# Mutations in a minibinder against a Paenibacillus Rrf2 regulator

The target is an Rrf2 family transcriptional regulator from Paenibacillus.

Target sequence: MTKRNIGSLQYKSFGLALQALVVLAKDGGTCPSCEIAKMMSSEPTLLRRILAKLAKESILVTREGRDGGYTLNKAPDQLTLAEVYRALEVGEARHEAVSGTMCVSDFGTQMKTACCGILEEVDRSVTEVLKNYTVADVVRKAGY

Starting binder sequence: SVEEIIKKLKKLLKRGSSSAADVIVVALYYLYAEGVISEETFDKALKLVDKSDYEAILKLLGL

Here is the predicted structure of the unmutated complex.
């Protein structure tokens, strides 16, 4: 019961990441996490974790100093939503969430195996859609 | 490498400047992602960054 929100937490992370990337794309430069959090009215701790993960996956770079913070590692029109989706491991979280509903039994194990290929096909389809959109597209669609 | 990240992290934490907070978080995340520190340790360290308590992070990590 306490694990029911694992999948929704990763979709929340994807949504927060997109907002942060739009903020950075509009700014065009380097922005500290505290300023990004203010613009999004977001919890700073969760946002810092998301931004750090994006930096580990080379979507963002960080710099220290007074003018430091996060910067996009490539132009907004070169950064696909598929890259962001993969960096945040959203498909993996969905797979874990589905698997977590299955009982600890031979039946549950068989269900995990049966669903594996189907869930991979779903993830591939999501990625195929998302590769056609960039952060620049999101900026434009949001009216910026 | 992990060793270079630990060396850099130790230097930044000892300096204690809040202007390095984002770089510190990325370094901490890298150590977590590489399995050097646990998720629990990373979460604790992240809360300490929010408090600007860099000395406590040094103690937490054994640095």
């Amino acid at each position: 019961m306490t694990k029911r929100n694992i999948g929704s937490l990763q979709y929340k992370s994807f949504g927060l990441a997109l907002q942060a990337l739009v903020v950075l794309a509009k700014d065009g430069g380097t922005c500290p996490s505290c300023e990004i959090a203010k613009m999004m009215s977001s919890e700073p701790t969760l946002l810092r974790r998301i931004l750090a993960k994006l930096a580990k996956e080379s979507i963002l770079v960080t710099r220290e100093g007074r003018d430091g913070g996060y910067t996009l590692n490539k132009a907004p029109d070169q950064l696909t939503l598929a890259e962001v989706y993969r960096a945040l491991e959203v498909g993996e979280a969905r797979h874990e969430a589905v698997s977590g509903t299955m009982c600890v039994s031979d039946f549950g194990t068989q269900m995990k195996t049966a669903c594996c290929g189907i869930l991979e096909e779903v993830d591939r389809s999501v990625t195929e859609v998302l590769k056609n959109y960039t952060v620049a597209d999101v900026v434009r669609k949001a009216g910026y | 490498s992990v060793e270079e990240i630990i060396k850099k992290l130790k230097k930044l934490l000892k300096r204690g400047s809040s202007s390095a907070a984002d770089v510190i978080v990325v370094a901490l995340y890298y150590l977590y992602a590489e399995g050097v520190i646990s998720e629990e340790t990373f979460d604790k360290a992240l809360k300490l960054v929010d408090k600007s308590d860099y000395e406590a992070i040094l103690k937490l990590l054994g640095l």

All structures and binding outcomes here are computed predictions, not laboratory measurements.

## R15T, Y29G, Y32T, E34K

The R15T/Y29G/Y32T/E34K variant loses much of the starting binder's predicted affinity and is dropped. Glycine removes the ring that Y29 lays against target A52, K53 and K56. The salt bridges from R15 to target E64 and from E34 to target K56 also disappear, as does Y32's marginal contact with target R49. Any of these losses could contribute.

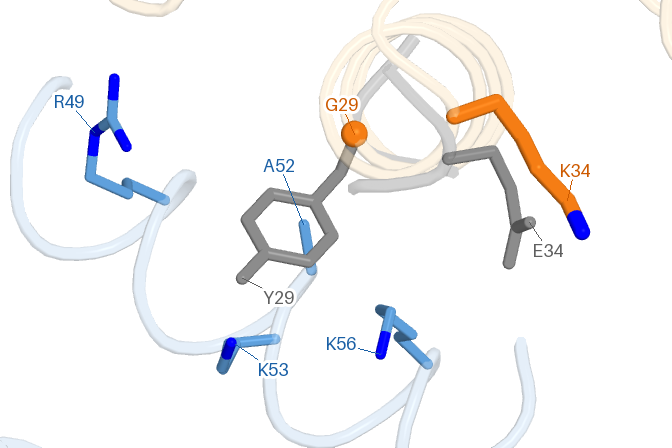
Y29G and E34K near target A52, K53 and K56, with old side chains gray, new ones orange and target residues blue. The close-ups each come from a single predicted structure, whose polar contacts are dashed; the description keeps to bonds found in a majority of the models.

## A20R, D22S, D43E

Computed against the starting binder, A20R/D22S/D43E is strongly negative for binding. S22 hydrogen-bonds to the backbone of target G69 but gives up the aspartate's bonds to target S33. R20 gains a salt bridge to target E64 while binder R15 loses its own, and binder E43 preserves the bridge to target R49. The lost hydrogen bonds are a plausible cause, though not an isolated one.

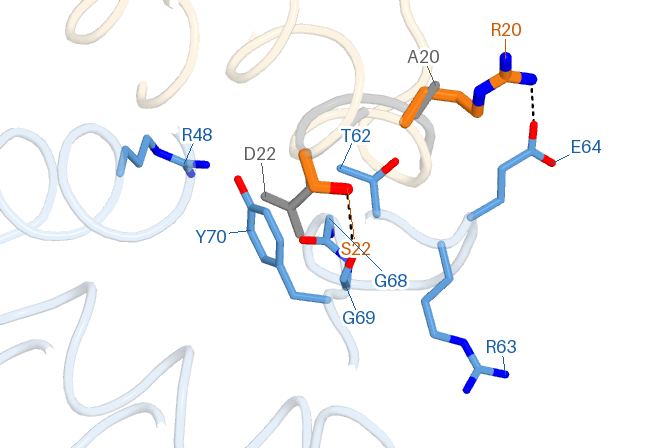
D22S and A20R near target E64, G68, G69 and Y70.

## S19G, E39D, S52Y

With S19G, E39D and S52Y, the binder is predicted to bind more avidly, and this candidate becomes the working design. G19 retains the backbone hydrogen bond to target G65, D39 still pairs with target R49, and Y52 makes no lasting contact. Binder E34 loses its bridge to target K56. These contacts do not explain the gain.

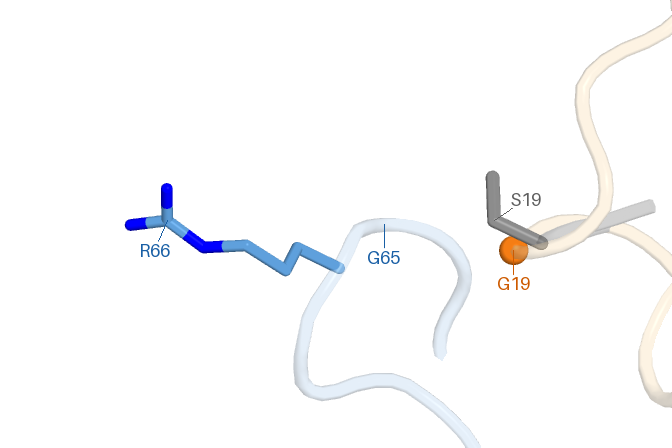
S19G beside target G65 and R66.

## D22Y, A33G, V49I

Binding is modelled for D22Y, A33G and V49I, which together hurt it severely. The candidate cannot be placed reliably on the target. In the working design, D22 hydrogen-bonds to target S33 and pairs with target R48, A33 rests against target K56, and V49 grazes target R48. A bulky, neutral tyrosine probably fits the aspartate's polar site poorly.

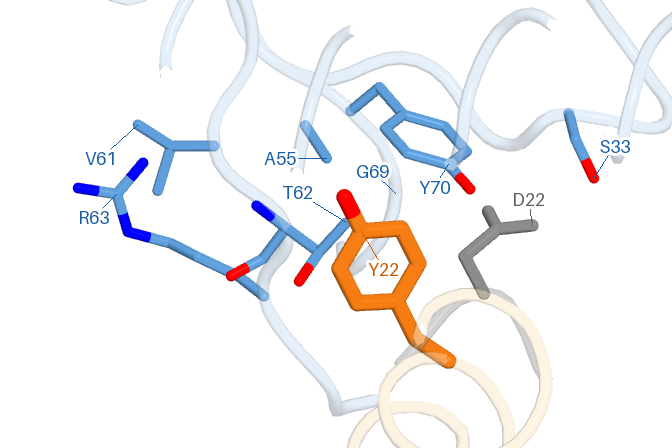
D22Y laid onto the working design's pose, near target S33, G69 and Y70.

## G19R, D22F, V23S, F42E

Predicted binding by the G19R/D22F/V23S/F42E variant trails far behind that of the working design. No dependable complex emerges, so only the old contacts offer clues. Phenylalanine cannot reproduce D22's hydrogen bonds or charge, serine offers less surface than V23 to target T62, R63 and E64, and glutamate replaces the ring lying against target R49.

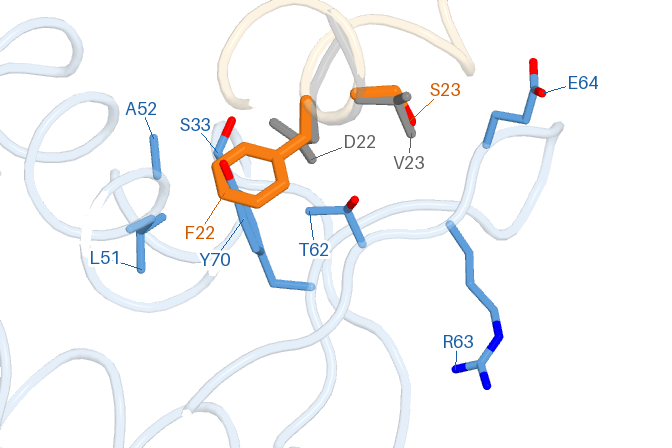
D22F and V23S laid onto the working design's pose, near target S33, T62, R63 and E64.

## V23T, Y32F, F42L

The V23T/Y32F/F42L variant loses predicted affinity and is set aside. T23 hydrogen-bonds to target T62 but retains valine's packing only at target E64. F32 loses a faint contact with target R49, which L42 still meets, and binder K8 gains a bridge to target E64. These mixed changes point to no clear cause.

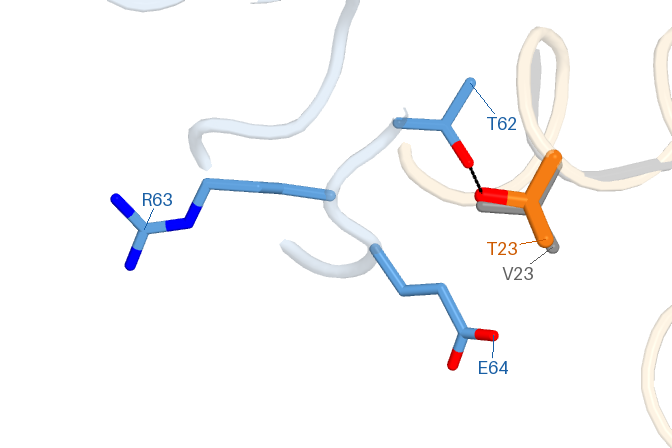
V23T beside target T62, R63 and E64.

## L12N, D22F, D50Y

Computed against the working design, L12N/D22F/D50Y is strongly negative for binding. Its placement is uncertain. L12 only brushes target E64 beforehand, whereas D22 and D50 both form salt bridges with target R48. Replacing these carboxylates with aromatic rings probably deprives that arginine of its charge partners.

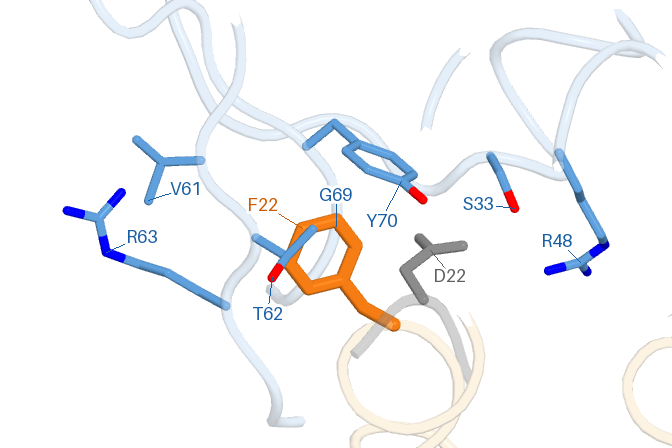
D22F laid onto the working design's pose, near target S33, R48 and Y70.

## D22E, Y29D, D39N, L46Q

With D22E, Y29D, D39N and L46Q, the binder is expected to bind far less avidly. The new contacts cannot be established. E22 keeps its charge but may be too long for the site at target S33. The other mutations remove Y29's broad packing surface, neutralize a partner of target R49, and put a polar group where L46 meets target T45 and R49.

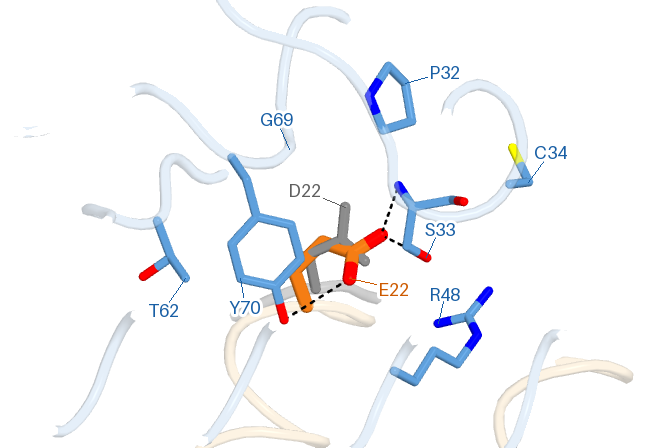
D22E near target S33, R48, G69 and Y70.

## A20V, A21S, Y29Q, L46F

Binding is modelled for A20V, A21S, Y29Q and L46F, which together hurt it greatly. The model finds no trustworthy arrangement. Both alanines make only marginal contact beforehand, so the likelier causes are the loss of Y29's ring from target A52, K53 and K56, or the added bulk of F46 near target T45 and R49.

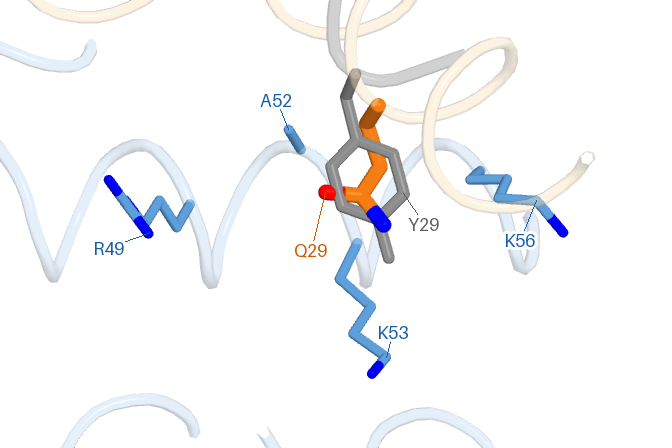
Y29Q near target R49, A52, K53 and K56.

## A20Y, Y29P, D43W

Predicted binding by the A20Y/Y29P/D43W variant falls far short of the working design's. The bound geometry is unresolved. Proline removes the aromatic contact at position 29 and probably distorts the binder's second helix, since it lacks a backbone amide hydrogen. Tryptophan cannot maintain D43's salt bridge to target R49, and Y20 adds bulk near target E64.

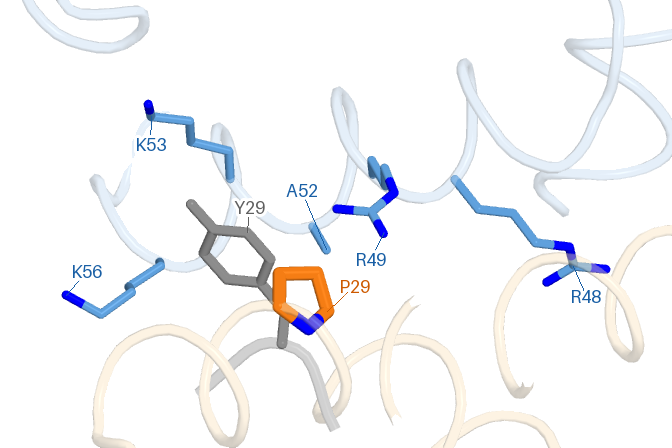
Y29P laid onto the working design's pose, near target A52, K53 and K56.

## S17N, A20D, V25D, F42L

The S17N/A20D/V25D/F42L variant gains predicted affinity and becomes the working design. D25 lies against target R48 as valine does and adds a salt bridge. D20 hydrogen-bonds to the backbone of target G65, while binder G19 loses its bond there. N17 makes no persistent contact, and L42 only skims target R49. The new charge pair may outweigh the repulsion expected between D20 and nearby target E64, although no mutation is tested alone.

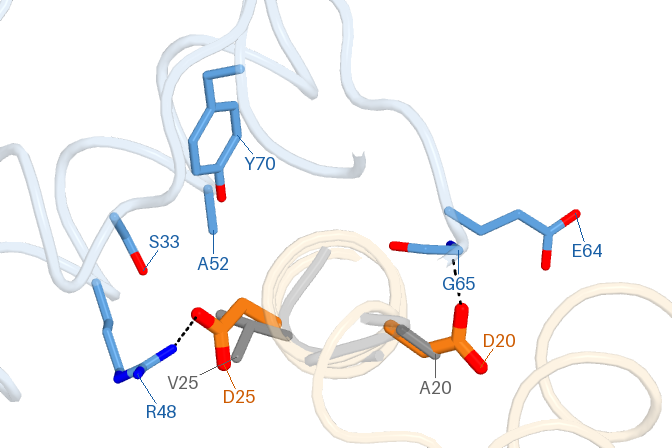
V25D and A20D near target R48, E64 and G65.

## L12Y, V26I, L46V

Computed against the working design, L12Y/V26I/L46V is negative for binding. Y12 gains a hydrogen bond to target E64, V46 reaches target T45, R48 and R49, and I26 retains valine's contacts with target A52, A55, T62 and Y70. However, binder V23 loses contact with target R63, and binder Y29 with target R49. The larger isoleucine may shift the helix, but the contacts leave the cause unclear.

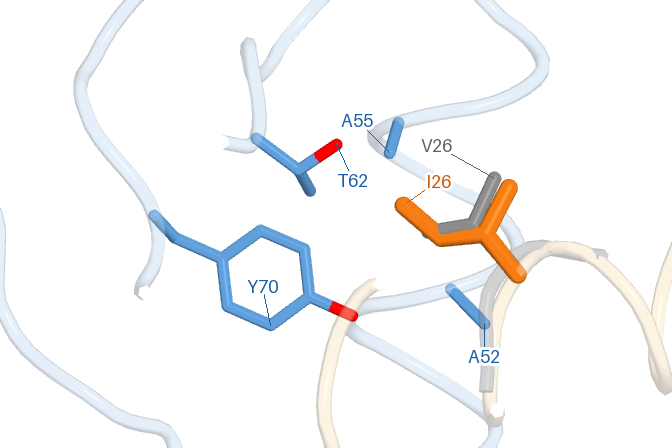
V26I among target A52, A55, T62 and Y70.

## A21S, Y30I, V49S

With A21S, Y30I and V49S, the binder is predicted to bind more avidly, and all three pass into the working design. S21 and S49 each turn a marginal contact with target R48 into a hydrogen bond, and binder D50 now also packs against that arginine. I30 preserves the contact with target K56. Small hydroxyl side chains plausibly help by satisfying the guanidinium group without crowding it.

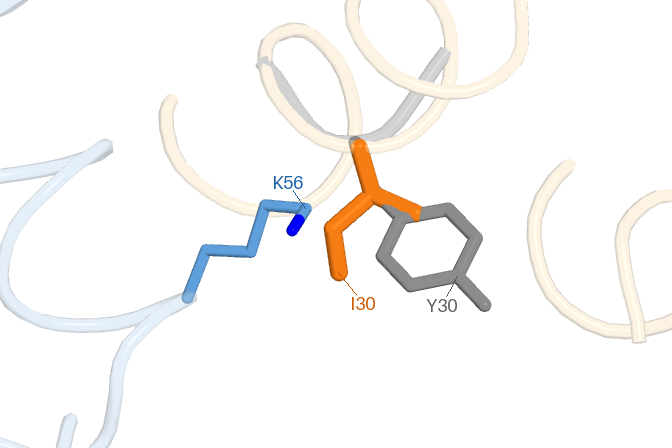
Y30I beside target K56.

## D25Y, V26T, K47D

Binding is modelled for D25Y, V26T and K47D, which together hurt it severely. Y25 still touches target R48, but the salt bridges to it from binder positions 25 and 22 are gone. T26 hydrogen-bonds to target Y70 while losing contact with target A55, and D47 loses lysine's contact with target T45. Weaker charge pairing and a hydroxyl in a largely nonpolar patch may both contribute.

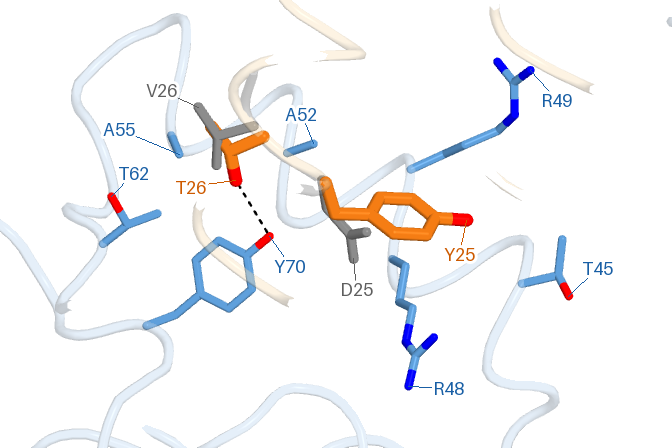
V26T and D25Y near target R48, A52, A55, T62 and Y70.

## D25N, Y32W, L46V

Predicted binding by the D25N/Y32W/L46V variant lags far behind that of the working design. Asparagine matches aspartate in size but cannot form the salt bridge to target R48. Target R49 loses its hydrogen bond from binder Y32, its bridge to binder D39, and packing from binder positions 29, 42 and 46. The drop probably reflects disruption around both arginines.

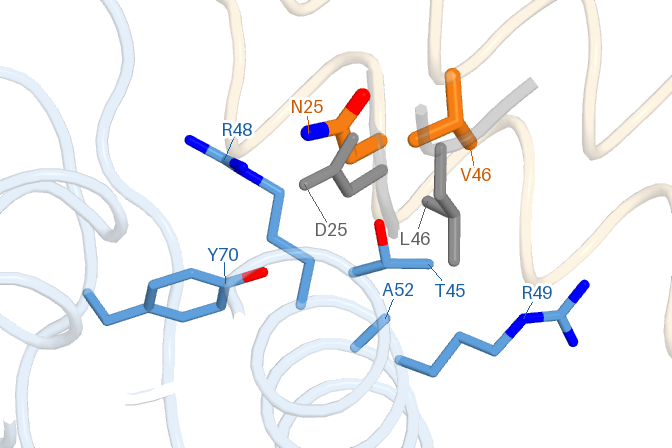
D25N and L46V near target T45, R48 and R49.

## V23T, A27L, Y32F, E34D

The V23T/A27L/Y32F/E34D variant roughly keeps its predicted affinity and is not adopted. T23 again trades packing for a hydrogen bond to target T62, F32 loses the hydrogen bond to target R49, and positions 27 and 34 remain out of contact. Binder N17 now meets target G65, which may offset some losses. V23T and Y32F also occur in an earlier, weaker candidate, so their effect may depend on context.

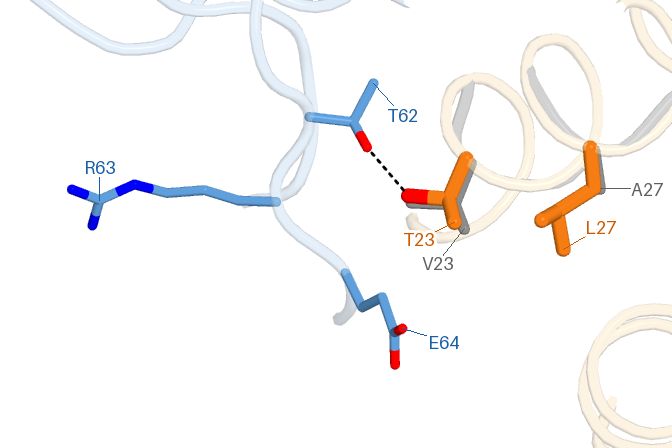
V23T and A27L with target T62, R63 and E64.

## The final design and what the target favors

The best design is the candidate that adds A21S, Y30I and V49S to the retained S17N, S19G, A20D, V25D, E39D, F42L and S52Y. Its predicted binding is far better than that of the starting binder, and its interface is modelled with confidence.

Final sequence: SVEEIIKKLKKLLKRGNSGDSDVIDVALYILYAEGVISDETLDKALKLSDKYDYEAILKLLGL

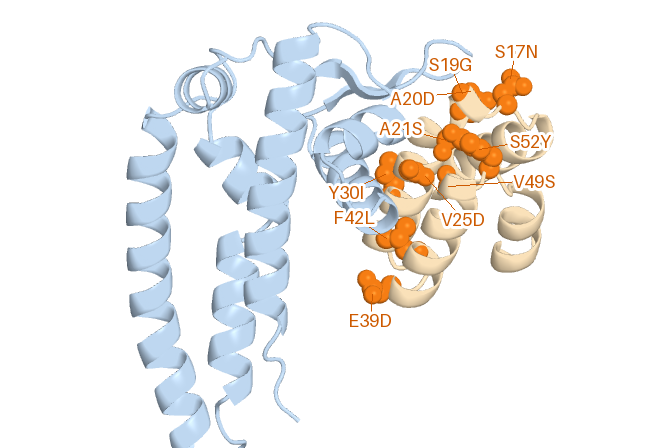
The final complex, with the target pale blue, the binder pale orange and side chains that differ from the start as orange spheres.

The predictions favor acidic and small polar side chains around target R48: aspartates at binder positions 22, 25 and 50, and serines at 21 and 49. D22 also hydrogen-bonds to target S33, and every candidate that replaces it fares far worse, even with glutamate. Target R49 takes carboxylates at binder positions 39 and 43, supported by binder Y32, L42 and L46.

Beside this charged region, the predictions favor compact nonpolar side chains, with binder V23 against the target strand at T62 and R63, and binder V26 among target A52, A55, T62 and Y70. They also favor tyrosine at binder position 29, lying along the target helix from R49 to K56. At the edge, binder K8 and R15 pair with target E64.

The changes to avoid are replacing D22 or Y29, neutralizing D25, and making position 26 larger or more polar. Because every candidate combines several mutations, each of these preferences is an inference.